User: The target is translation initiation factor IF-1.

Target sequence: MAKKDGAIEVEGRVVEPLPNAMFRIELENGHKVLAHISGKMRQHYIRILPEDRVVVELSPYDLSRGRIVYRYK

Starting nanobody, with both chains numbered sequentially: QVQLQESGGGLVQAGGSLRLSCAASGSSGILLAMDWDRQAPGKQRELVATISPLGRTKYADSVKGRFTISRDNAKNTVYLQMNSLKPEDTAVYYCNALDLAPDRPARRYWGQGTQVTVSS

A model of the two together, with the target as the first chain:
Amino acid sequence: MAKKDGAIEVEGRVVEPLPNAMFRIELENGHKVLAHISGKMRQHYIRILPEDRVVVELSPYDLSRGRIVYRYK
Amino acid sequence: QVQLQESGGGLVQAGGSLRLSCAASGSSGILLAMDWDRQAPGKQRELVATISPLGRTKYADSVKGRFTISRDNAKNTVYLQMNSLKPEDTAVYYCNALDLAPDRPARRYWGQGTQVTVSS
């Protein structure tokens, strides 16, 4: 098992949509993340709106970037 | 600065159990991954277990089924329950955590380590 190559899941709040299916996400401590939605969510046309609560997989190599993998109802 | 303090190490007979604790202090942000690593004499340090803020875990193959990592986010504390201990588990165990602060780059902090010795 390769250490630290796994994604780190955290909760965040959607601040705004950005071009190319990206979104600005804010974590509870104010850290900002630029994230794409997951391919599965995109294929199902899941809409992501400002103030939605989401789970983001942070990249262990660049914690300013991530992938949205879940949207809370 | 984040400071990590391990406790719970010691001498135990094979087949026994120990519970390690690691309390983090000084974080002004979010502690992301919290890990236990170990290093035996003459060997490279290896990851034992990791736990994410939302509780997802991963384990080294050599400890699966015997060790359980857990965390208490309110206390910024990570635990390692070690059961069915073997002499091969003898090592210095290091707690480490990735701290994500809002106004500075993320940084990984390490504890000083706690010795676990398993006698046959």

Model: All structures and binding outcomes here are computed, not measured.

User: What does A106P do? In the nanobody's CDR3, Ala106 only grazes the target's Leu63.

Model: Predicted binding is essentially unchanged. The proline ring rests more fully against Leu63, but with no evident benefit, so the starting design remains the template.

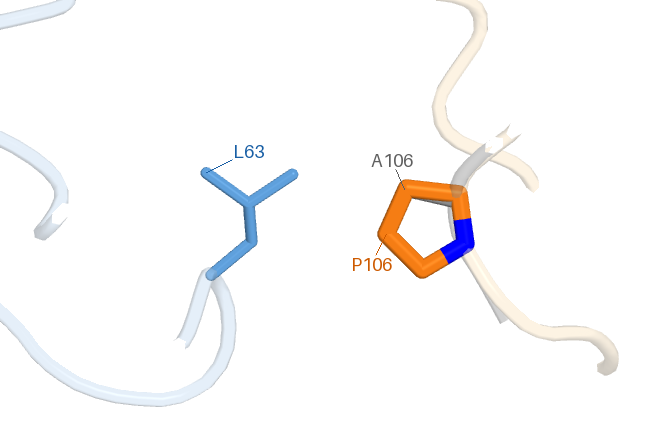
Close-up of A106P near target Leu63, with the old side chain gray, the new one orange and target residues blue. The close-ups each come from a single predicted structure, whose polar contacts are dashed; some don't hold up in repeat predictions, and the text doesn't count them.

User: What about Y59F/P102R? Tyr59 in CDR2 has no lasting target contact, and Pro102 in CDR3 lies against the target's Asn29.

Model: This mutant is predicted to improve binding and becomes the template. Phe59 stays off the target, while Arg102 meets target Gly30 and approaches the similarly charged Lys32. These contacts do not explain the gain, and neither mutation can be credited alone.

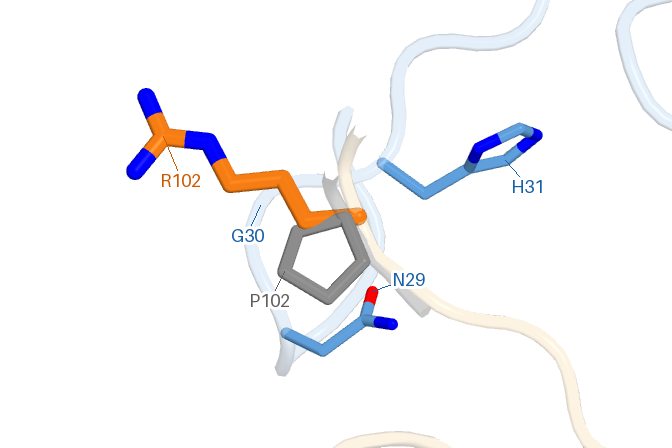
P102R beside target Asn29, Gly30 and His31.

User: And L54F/R102F? Leu54 in CDR2 sits against the target's Glu9, Val10 and Val55, and Arg102 against its Gly30.

Model: The calculation strongly disfavors the pair, and no reliable binding arrangement emerges. A rigid aromatic ring may fit poorly where leucine lies, though either phenylalanine could be responsible.

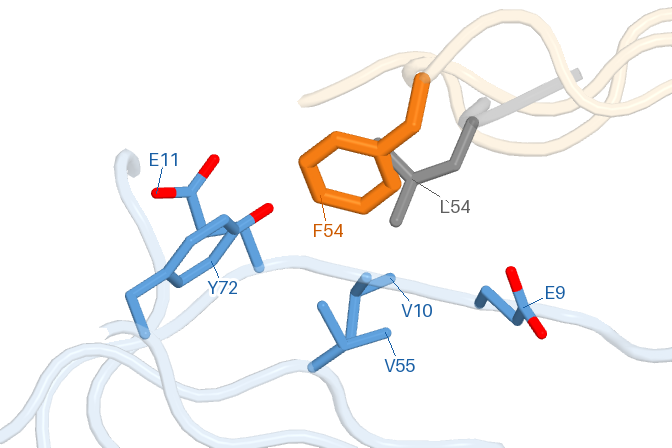
L54F with target Glu9, Val10, Glu11, Val55 and Tyr72.

User: How does P53I/L98M fare? Pro53 in CDR2 contacts the target's Ile8 and Val10, while Leu98 in CDR3 brushes its Ile8 and Leu63.

Model: It is inferior to the template by the score, and its placement on the target is uncertain. Both mutations keep hydrophobic character, so shape or loop conformation may be at fault, but their effects cannot be separated.

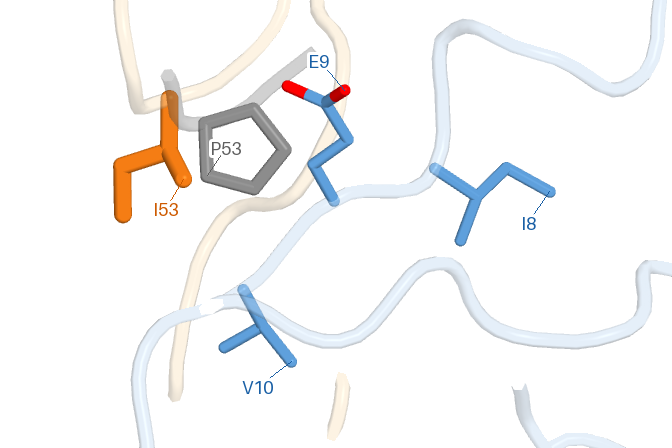
P53I near target Ile8, Glu9 and Val10.

User: What happens with L100T? Leu100 in CDR3 nestles against the target's His31 and Leu63 and makes a backbone hydrogen bond to its Asn29.

Model: This single mutation is predicted to impair binding severely, leaving no dependable model of the complex. Threonine could in principle keep a backbone bond, so the likelier cause is that its short, polar side chain cannot replace leucine's hydrophobic reach.

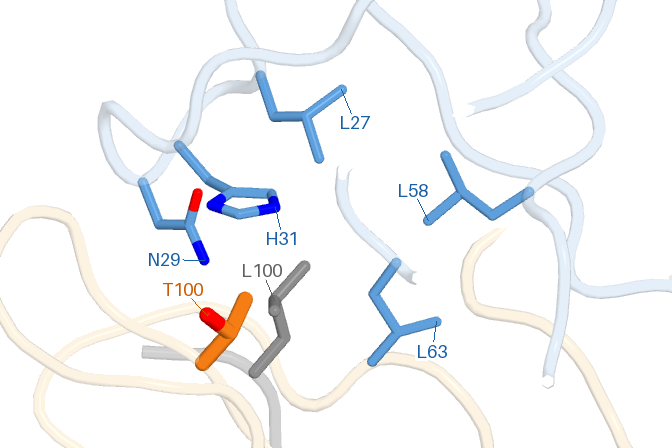
L100T among target Leu27, Asn29, His31, Leu58 and Leu63.

User: And R102K? Arg102 touches the target's Gly30, near its positive Lys32.

Model: The two are about level by the score, and the template stays. Lys102 keeps the Gly30 contact without the close approach to Lys32, which suggests that repulsion costs little.

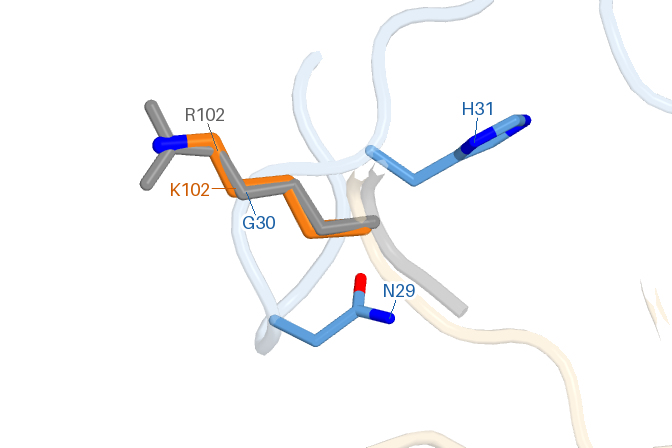
R102K beside target Asn29, Gly30 and His31.

User: What of R56Y/A101W? Arg56 in CDR2 forms salt bridges with the target's Glu9 and Glu57, and Ala101 in CDR3 skims its Asn29 and His31.

Model: The combination is computed to be highly unfavorable, with no trustworthy bound structure. Tyrosine cannot form those salt bridges, and tryptophan may crowd the target's loop. Either could account for the loss.

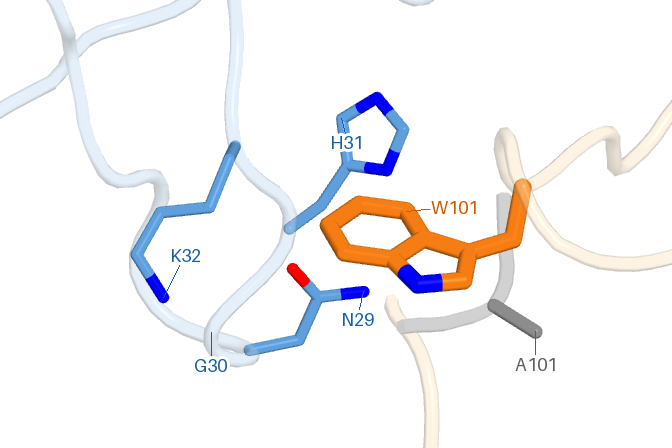
A101W, laid onto the earlier design's pose, with target Asn29, Gly30, His31 and Lys32.

User: How about R102T, again replacing the arginine that meets the target's Gly30?

Model: The calculation has no real preference, so Arg102 stays. Thr102 lies along target Asn29, Gly30 and His31. Since a small neutral residue does as well, this position apparently needs neither length nor positive charge.

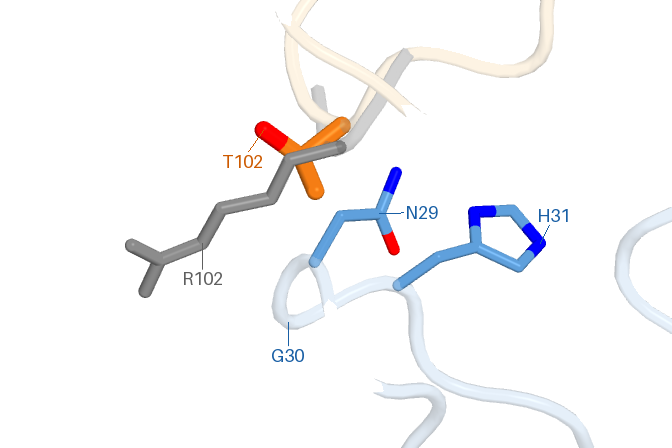
R102T beside target Asn29, Gly30 and His31.

User: What does L54R do to the leucine's place against the target's Glu9, Val10 and Val55?

Model: It is predicted to impair binding. Arg54 still touches Glu9 and Val55 and adds a hydrogen bond to target Tyr72, but loses Val10. Leucine's compact hydrophobic fit seems worth more than the new bond.

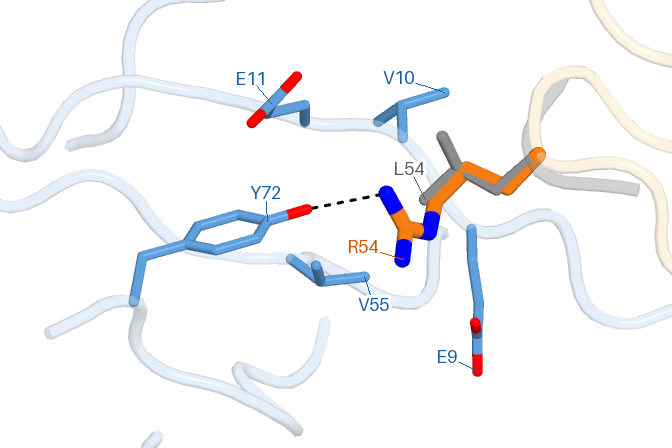
L54R with target Glu9, Val10, Glu11, Val55 and Tyr72.

User: And I30N/R102A? Ile30 in CDR1 leans on the target's Leu27, Glu28 and Asn29, and Arg102 on its Gly30.

Model: This mutant is far inferior by the score and finds no convincing position on the target. Because position 102 tolerates lysine and threonine, suspicion falls on the polar Asn30 replacing a hydrophobic contact, although Ala102 cannot be cleared.

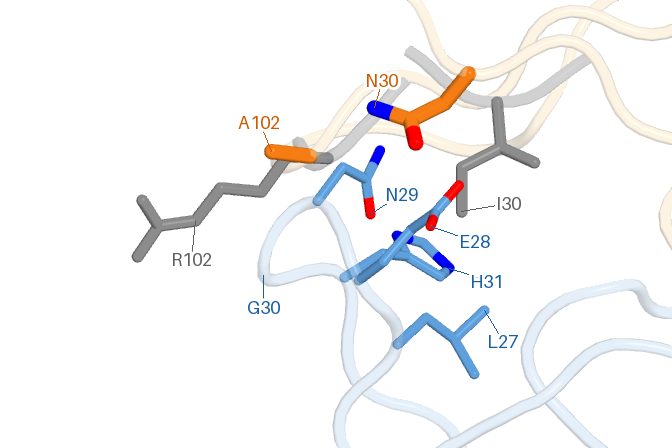
I30N/R102A along target Leu27, Glu28, Asn29, Gly30 and His31.

User: What about S52Q/A106P? Ser52 in CDR2 hardly reaches the target's Glu9, and Ala106 grazes its Leu63.

Model: The calculation strongly favors this mutant, which becomes the template. Gln52 hydrogen-bonds to the backbone of target Ala7 and Glu9 and rests on Ile8, while Pro106 settles against Leu63. The nanobody's Arg108 gains a salt bridge to target Asp5, though its Asp35 also comes near that negative charge.

A106P alone is neutral in the starting design, so the gain probably owes most to glutamine, whose longer side chain can bring an amide to the target's backbone.

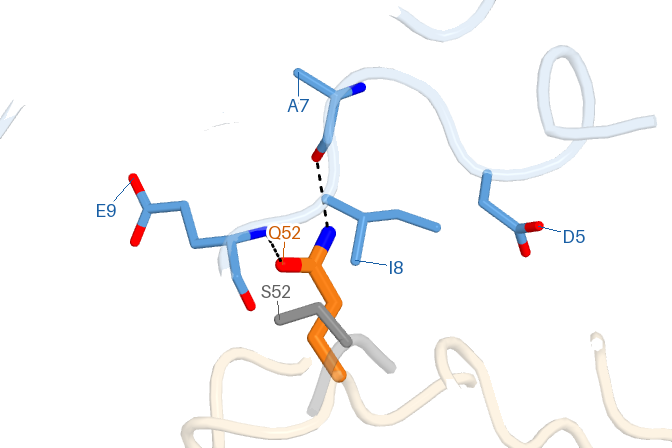
S52Q with target Asp5, Ala7, Ile8 and Glu9.

User: How does L54Y fare? Leu54 still contacts the target's Glu9, Val10 and Val55.

Model: Predicted binding is greatly impaired, and the complex cannot be modelled with confidence. Together with the phenylalanine and arginine mutants, this suggests the site suits leucine better than larger side chains.

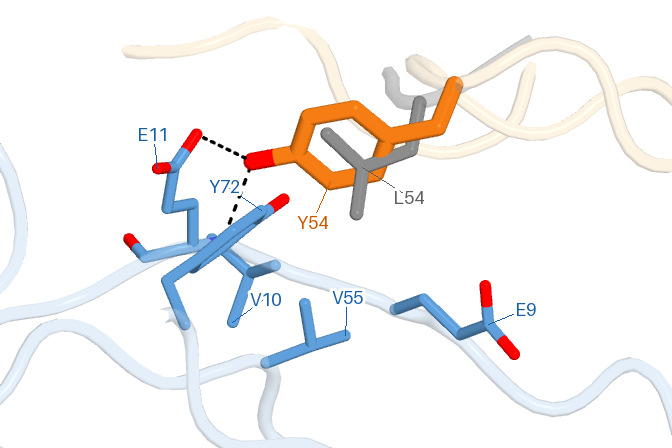
L54Y with target Glu9, Val10, Glu11, Val55 and Tyr72.

User: What does R102K do in this template, where Arg102 remains by the target's Gly30 and Lys32?

Model: It is again computed to be neutral and is not kept. Lysine preserves the Gly30 contact, consistent with a tolerant position.

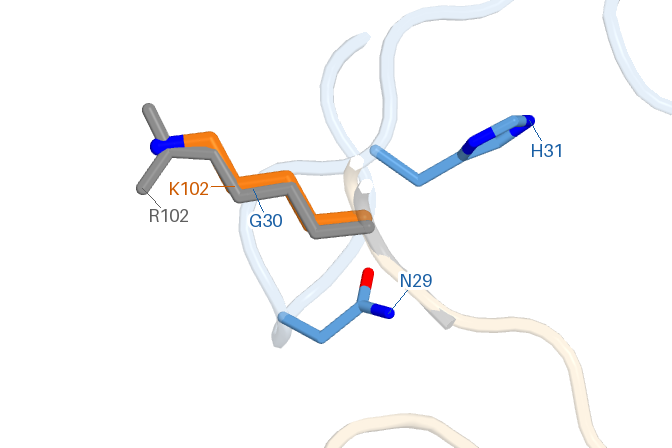
R102K beside target Asn29, Gly30 and His31.

User: And G29L/L32I in CDR1? Gly29 brushes the target's Asn29, and Leu32 sits against its Ile8 and Leu58.

Model: The pair is heavily disfavored by the calculation. Neither new residue holds a stable contact. The nanobody's Ile30 also loses target Leu27 and its Asn96 loses a hydrogen bond to target Lys4, while its Leu98 picks up target Pro60. Losing glycine's flexibility or moving leucine's branch closer to the backbone may reshape the loop and shift the interface.

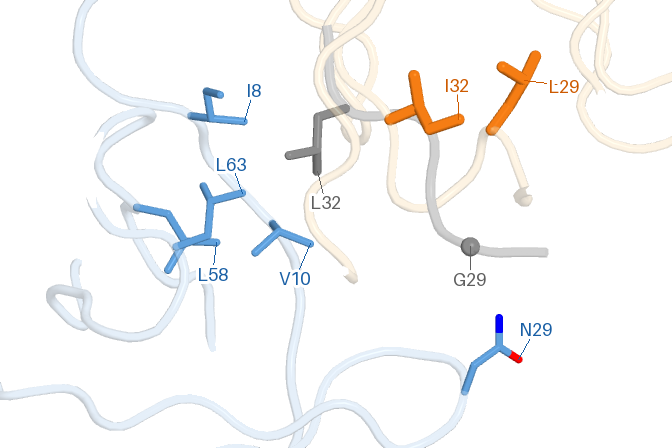
G29L/L32I with target Ile8, Val10, Asn29, Leu58 and Leu63.

User: What happens with Q52V/N96Q? Gln52 bonds to the backbone of the target's Ala7 and Glu9 and touches its Ile8. Asn96 in CDR3 hydrogen-bonds to its Lys4.

Model: The result is computed to be very unfavorable, without a credible bound arrangement. Valine's side chain cannot hydrogen-bond, which fits an important role for Gln52, but the longer Gln96 may also misplace its amide.

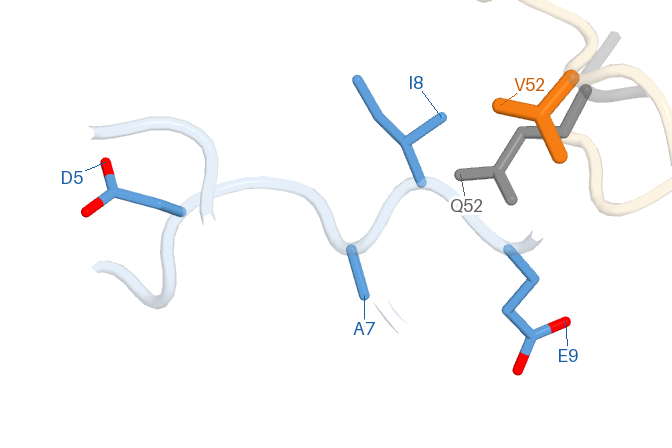
Q52V with target Asp5, Ala7, Ile8 and Glu9.

User: What about P53I alone? In this template, Pro53 rests on the target's Ile8.

Model: It is superior by the score and is carried forward. Ile53 itself only skims target Glu9 and Val10. Around it, the nanobody's Leu32 gains Val10, Leu54 gains Glu11, and Gln52 trades its backbone bond with Glu9 for one with Asp5. Removing proline's constraint may let CDR2 settle differently. The earlier P53I mutant includes L98M and lacks S52Q/A106P, and either difference could explain the contrast.

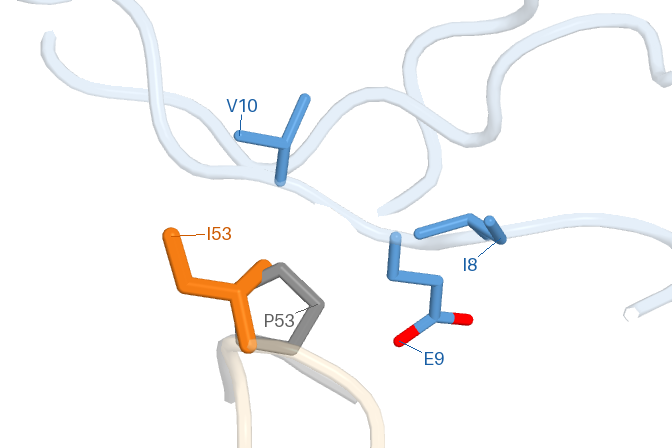
P53I near target Ile8, Glu9 and Val10.

User: Which design is best overall?

Model: The one carrying S52Q/P53I/Y59F/P102R/A106P. It is predicted to bind far better than the starting nanobody, with a confidently modelled interface.

Final sequence: QVQLQESGGGLVQAGGSLRLSCAASGSSGILLAMDWDRQAPGKQRELVATIQILGRTKFADSVKGRFTISRDNAKNTVYLQMNSLKPEDTAVYYCNALDLARDRPPRRYWGQGTQVTVSS

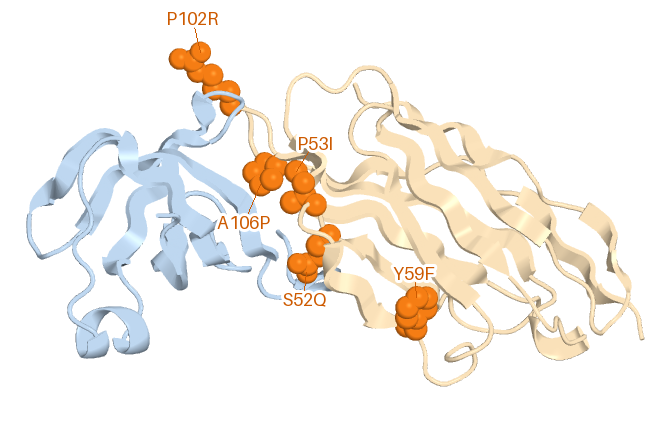
The whole final complex, with the target pale blue, the nanobody pale orange and side chains that differ from the start as orange spheres.

User: What does this target want from a binder?

Model: The predictions favor aliphatic side chains on its hydrophobic surface: Leu100 against target His31 and Leu63, Leu54 against target Glu9, Val10 and Glu11, and, on evidence from paired mutations, Ile30 by target Leu27 and Leu32 by target Ile8, Val10 and Leu58.

They also favor polar partners for the target's N-terminal stretch. Gln52 bonds to the backbone of target Asp5 and Ala7, with isoleucine preferred over proline beside it at 53. The nanobody's Asp35 and Asp37 pair with target Lys4, and its Thr50 and Arg108 engage target Asp5, though these contacts are not tested by mutation. Position 102 accepts arginine, lysine or threonine.

The calculations argue against aromatic residues or arginine at 54 and threonine at 100. Less certainly, because the mutations come in pairs, they discourage a polar residue at 30, reshaping CDR1 at 29 and 32, removing the amide at 52 or the charge at 56, and adding bulk at 101.